A binder for this site has to cover hydrophobic side chains while accommodating the charged groups right beside them. The target is a nucleotidyltransferase family protein from Exiguobacterium, and the surface in question mixes leucines, acidic residues and arginines across two helical stretches and an adjoining loop.

The target sequence is: MRLSEEEINQRLRDDLELQEMLTLVATLELPDWWMCAGYVRSIVWEENRYERPDIDIVYFDPIDLSEVTEKRHEGQLRRLSDVPWSVKNQARMHLINGLPPYKSAKDAISQFPETVTSIGVTKRPDFELYLPYGANDFADRIIRPTPAFQNDDDRYKIYRQRVIEKGWLTDPTFHVE

The starting design is a 71-residue minibinder: MKKYTSEEIKKLIEKLAEKVNKGIEFTEEDKEDLKIIAEYFIEKGILKKEGYNENLDFFLKLAIYWGISKQ

Folding the sequences together gives this model.
């Protein structure tokens, strides 16, 4: 059976560990927050998620750009949980990555290196899936760069390095572009 | 030392969430089910053991969020 966006949504809604983690993050009431990237992808693909060390939380607070506040949010989660949280304010990322400022957490997620890494979920209070490039690359196990990484030589090199590091290039179940 | 499956834990959560949504008070059996749910998440590394003891209200919020997120 070919994965659809509805089936991805249902698989994520049915994942007990994910839903508990989202409930924990929701208690912080972070502005425009999402859990995203590799952990969420691993659930969609039913991969071993315990070999992936980071649980990526992004939020968007253009008023308080300080790294101290990011670390305070991480500390709040670590009081409740031993999960390897990574909490990043996407409103400050332009100070680090040299790109134009993001407009929202969704904007940041849509500019991740691969289309299958550009996936986010939130719970405020209702569960919501953000899947800007649709389900087809998940369904067909296609590894391709997002436009942000396709059309810039330096970013395309980063995408290629990531494809190697994640083992996608040598795994015949994936189609790498 | 009984091991619960994720499906068994999901059923316990749904039962408790329904009670919270309807304003029904927890029985002693329901409180034991909360402990079972907490132990499952502690074993998975998602919830700290210390957090459970200090956050009983948190588990009520869990039941509410789970009930709200259905369909």

Every structure and outcome here comes from comparing computer predictions, and nothing has been measured. At the start, the binder's first two helices surround target Leu16 and Glu17, the following loop runs along target Leu80 to Asp82, and its fourth helix rests on the region around target Thr23.

The first variant combines K44R, G51V and W66L, and the model finds it more likely to bind than the starting design. In the binder's second helix, Arg44 keeps the lysine's salt bridge to target Glu17. Val51, in the third helix, reaches target Leu80, where glycine made no lasting contact. In the fourth, Leu66 gives up the tryptophan's packing against target Leu16 and Gln19 and only grazes Glu20. No single edit can take the credit, and all three are carried forward.

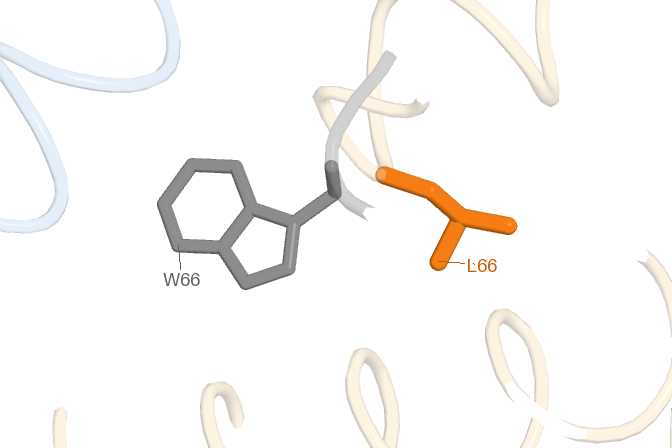
W66L, with the old binder laid onto the new pose, the old side chain gray and the new one orange; target residues, blue in these close-ups, are too distant to appear here. Each close-up shows one of several predicted models, with close polar atoms joined by dashes; only those that persist from model to model count as bonds in the text.

Next come G45R, I64Y and S69I, whose predicted effect is strongly negative. Binder Gly45, in the loop, had been hydrogen bonding backbone to backbone with target Asp82. In the fourth helix, Ile64 had no stable partner and Ser69 only brushed target Lys123 and Pro125. The model cannot place this variant reliably, so there are no new contacts to inspect. The loop may need glycine's flexibility, but the other edits could also be responsible. All three are dropped.

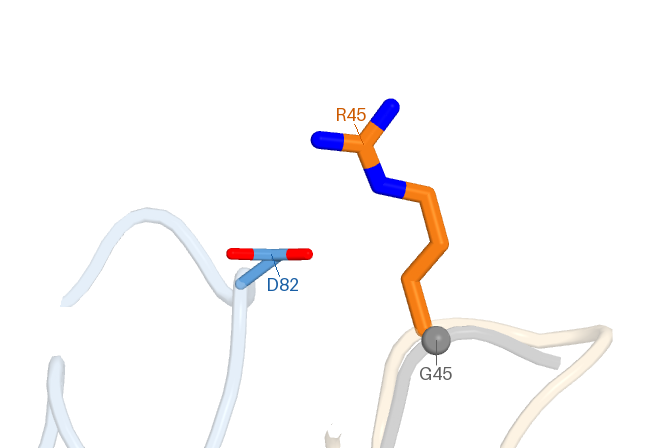
G45R in the binder, with target Asp82.

L66V alone has an essentially neutral predicted effect. The binder's valine sits against target Thr23, whereas leucine skimmed Glu20. Either aliphatic side chain seems acceptable here, and the best design so far keeps Leu66.

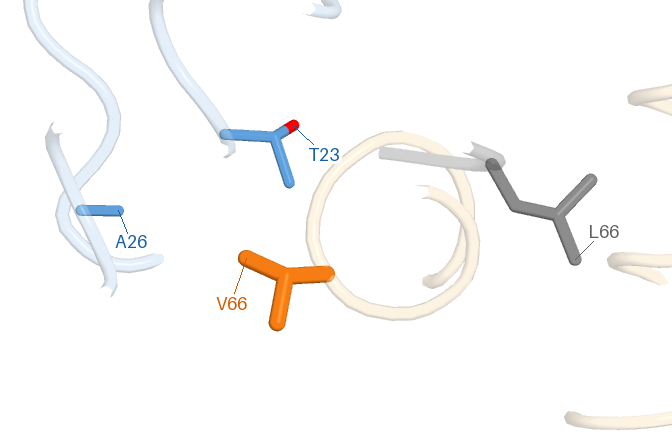
L66V with target Thr23 and Ala26, the old binder laid onto the new pose.

With R44K, K48L and A63P, the design is less likely to bind, by the model. No dependable pose emerges, but the old contacts suggest a cost. Binder Lys48 lay along target Leu80 to Asp82 and formed a salt bridge with Asp82, which leucine cannot do. Binder Ala63 had no regular contact, yet proline could distort the fourth helix. Lys44 at least retains the charge that paired with target Glu17. The causes cannot be separated, and none of the edits is kept.

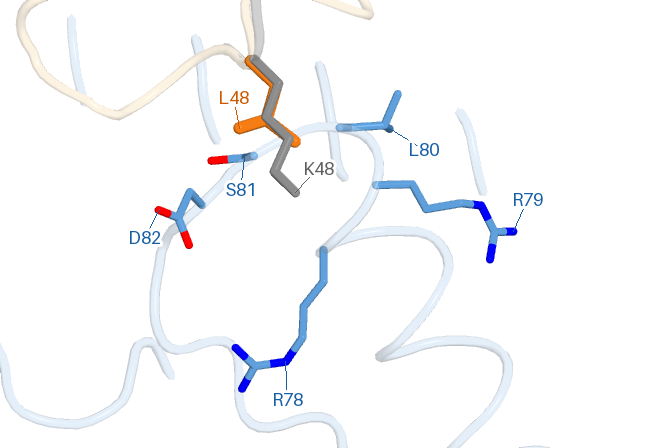
K48L beside the target stretch from Arg78 to Asp82.

The predicted effect of K70L is positive. Near the end of the binder's fourth helix, lysine made no persistent contact, while leucine leans on target Gln19. Binder Leu66 also settles against target Glu20, and binder Tyr65 gains a hydrogen bond to the backbone of target Pro125. A nonpolar side chain against the glutamine's methylene groups plausibly helps seat this helix. The edit is kept.

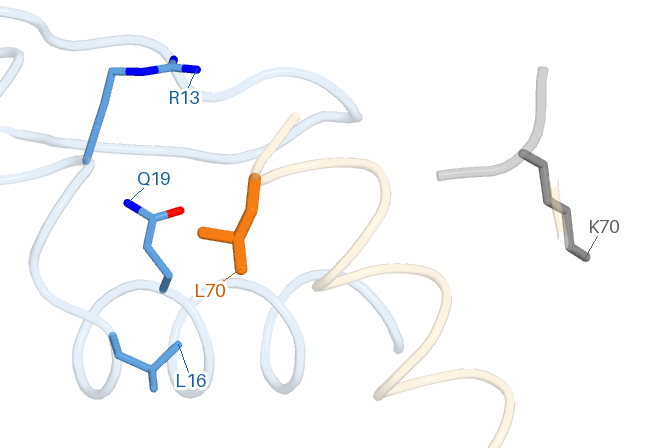
K70L with target Arg13, Leu16 and Gln19, the old binder laid onto the new pose.

I9V makes the design much more likely to bind, according to the model. In the binder's first helix, valine touches target Leu16 just as isoleucine did. Binder Ile13 now reaches that leucine too, and binder Lys10 exchanges its salt bridge with target Asp14 for a hydrogen bond to that residue's backbone. Removing one methyl group may let the helix fit more closely around Leu16. Val9 joins the best design so far.

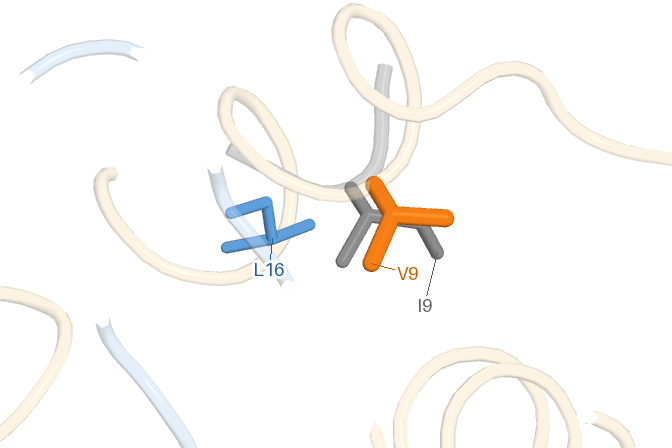
I9V in the binder, with target Leu16.

For R44M, the predicted effect is large and negative. Methionine still lies against target Glu17 but cannot form arginine's salt bridge. Binder Gly45 also loses its backbone hydrogen bonds to target Asp82 and Val83, and binder Ser6 leaves target Leu16. A hydrogen bond gained from binder Lys48 to the backbone of target Arg78 does not compensate. Arginine may help position the neighbouring loop as well as supply charge, and it stays.

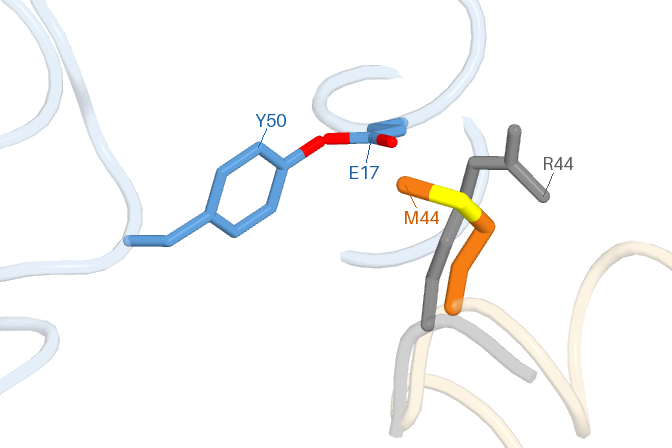
R44M with target Glu17 and Tyr50.

F41N leaves the design far less likely to bind, by the model. Phe41, in the binder's second helix, covered target Leu16 and Glu20, and with asparagine there the complex has no trustworthy predicted arrangement. A small polar amide is probably a poor substitute for that nonpolar surface. The edit is discarded.

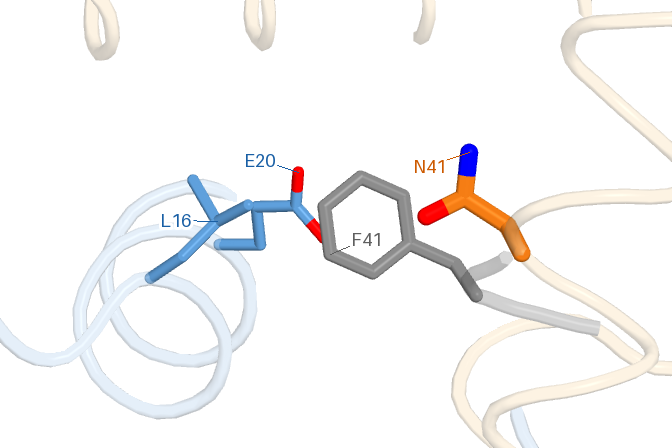
F41N with target Leu16 and Glu20.

Together, V9L, Y40W and L47M have a strongly negative predicted effect. Binder Val9 and Tyr40 both rested on target Leu16, while Leu47 in the binder's loop made only glancing contacts with target Glu20, Leu24, Leu80 and Ser81. Enlarging two side chains around the same leucine could crowd it, though with three edits and an uncertain pose this is conjecture. The best design so far is unchanged.

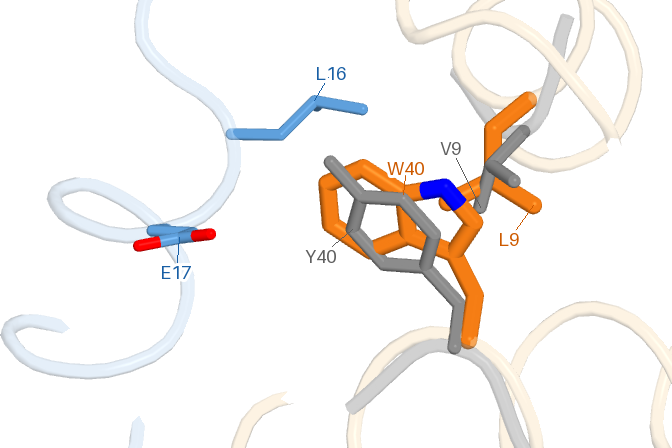
Y40W and V9L with target Leu16 and Glu17.

A variant carrying F41L, I46L and K48R is about as likely to bind as the best design so far, in the model's estimate. Binder Leu41 keeps target Glu20 but loses Leu16. Binder Leu46 keeps target Glu17 and Met21 but loses Glu20 and the backbone hydrogen bond to Ser81. Binder Arg48 preserves the salt bridge to target Asp82 and adds contacts with Arg78.

Meanwhile, binder Lys10 and Leu70 pick up target Leu16, and binder Arg44 trades its salt bridge with target Glu17 for a backbone hydrogen bond to target Arg52. Gains and losses appear to cancel, which suggests that this bridge alone does not explain arginine's value. These edits are not adopted.

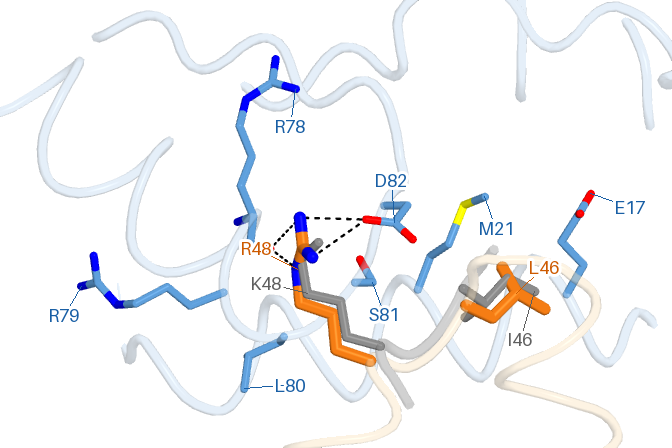
K48R and I46L with target Glu17, Met21 and Arg78 to Asp82.

V9D, G45A and K48E make binding much less likely in the model. The variant cannot be positioned with confidence, and each edit is suspect. Asp9 puts a charge where the binder's valine met target Leu16. Ala45 restricts a binder backbone that bonded to target Asp82 and Val83. Glu48 replaces the lysine paired with target Asp82 with a charge that should repel it. None is retained.

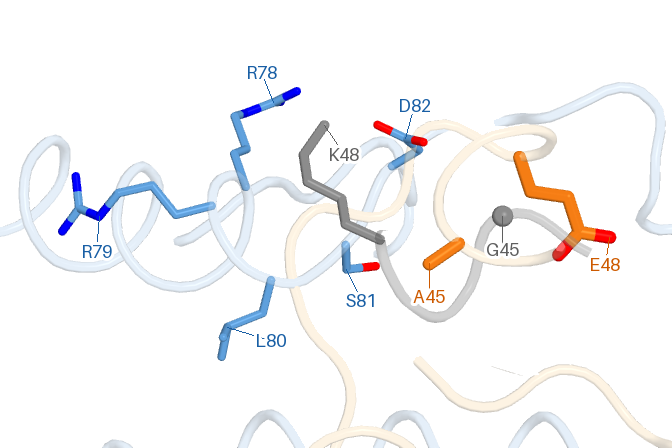
K48E and G45A with target Arg78 to Asp82, the variant laid onto the earlier design's pose.

The combination of R44N, K48R and Y65R has a sharply negative predicted effect. Binder Asn44 hardly reaches target Glu17, the salt bridge is gone, and binder Gly45 loses its bonds to target Asp82 and Val83. Arg48 reproduces the lysine's contacts, while binder Arg65 keeps target Thr23 but loses Ala26 and Lys123. The resemblance to R44M points to position 44, without proving it. The set is dropped.

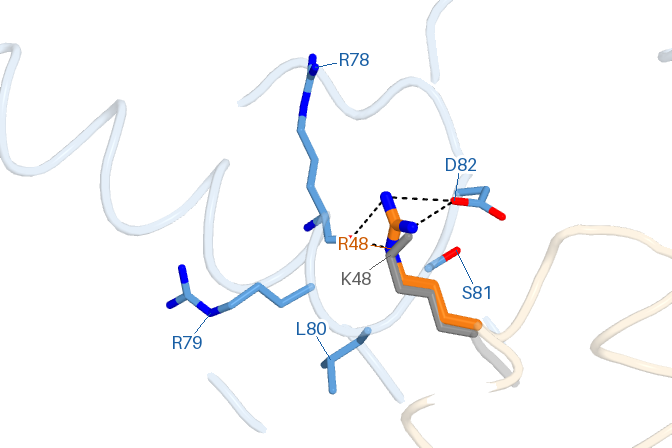
K48R alongside target Arg78 to Asp82.

With L47I, Y65R and I68K, the model rates the design more likely to bind. Binder Ile47 makes steady contact with target Leu24, which leucine only brushed. Binder Phe58 also engages Leu24, and the backbone of binder Gly45 gains a hydrogen bond to target Ser81. In the fourth helix, Arg65 retains target Thr23 and Ala26 but not Lys123, and Lys68, like the isoleucine before it, has no consistent partner. Better packing around Leu24 is a reasonable explanation, although no edit is isolated. All three are carried forward.

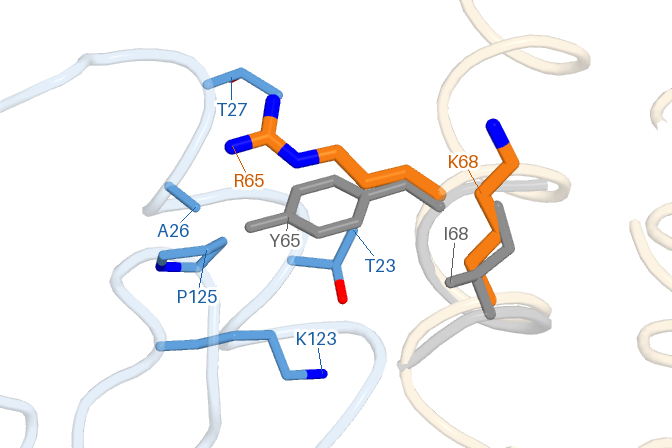
Y65R and I68K with target Thr23, Ala26, Thr27, Lys123 and Pro125.

L56P makes little difference to the predicted likelihood of binding. Neither residue at this position in the binder's fourth helix holds a contact with the target, although binder Phe58 slips off target Leu24. Proline appears tolerated, but Leu56 stays.

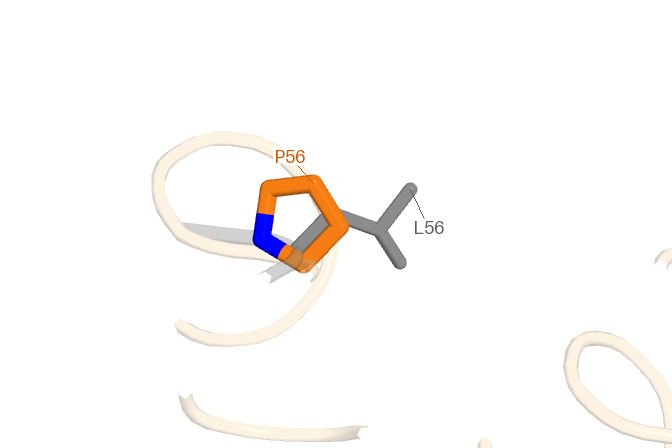
L56P in the binder, with no target residue near enough to draw.

L62F has a strongly negative predicted effect. From the binder's fourth helix, phenylalanine meets the same target residues as leucine: Glu20, Thr23 and Leu24. Binder Ile47 gains target Glu20 and binder Phe58 loses target Leu24, but that same loss was harmless with L56P. The contacts therefore do not explain the result; the ring may simply fit poorly. Leu62 is retained.

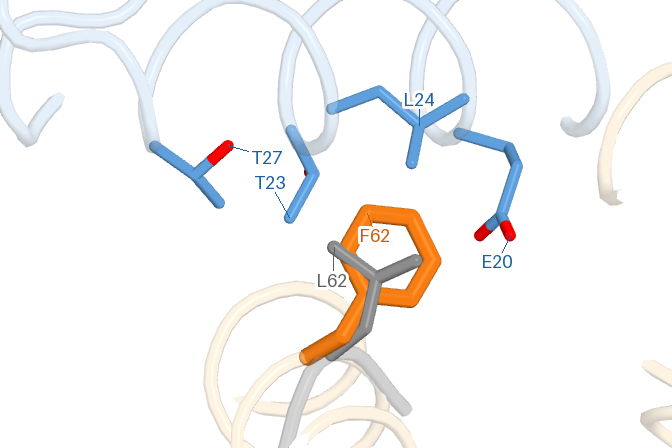
L62F with target Glu20, Thr23, Leu24 and Thr27.

The best design overall carries I9V, K44R, L47I, G51V, Y65R, W66L, I68K and K70L, and by the model it is far more likely to bind than the start, with a confidently predicted interface.

Its sequence is: MKKYTSEEVKKLIEKLAEKVNKGIEFTEEDKEDLKIIAEYFIERGIIKKEVYNENLDFFLKLAIRLGKSLQ

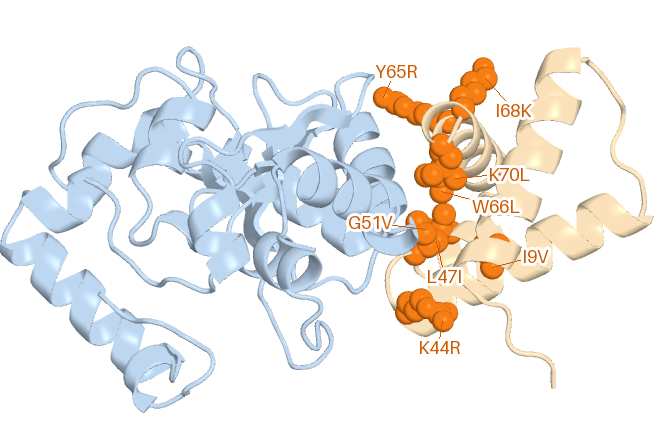
The final complex, with the target pale blue, the binder pale orange and side chains that differ from the start as orange spheres.

The predictions favor closely fitted nonpolar cover for the target's leucines. Binder Val9, Ile13, Tyr40 and Phe41 surround target Leu16, with valine preferred to isoleucine at 9 and leucine tolerated at 41 alongside other edits. Binder Ile47, Phe58 and Leu62 cover target Leu24, while binder Ile46, Val51 and Leu70 meet target Met21, Leu80 and Gln19, respectively. For the polar contacts, the predictions favor arginine at binder position 44 near target Glu17, a positive side chain at 48 facing target Asp82, and glycine at 45 pairing with the target loop's backbone.

The clearest things to avoid in the binder are a small polar residue at 41, a neutral replacement for Arg44 and an aromatic ring at 62. Combined edits also argue, less firmly, against replacing Gly45, removing the positive charge at 48, putting proline at 63, or adding bulk or negative charge beside target Leu16.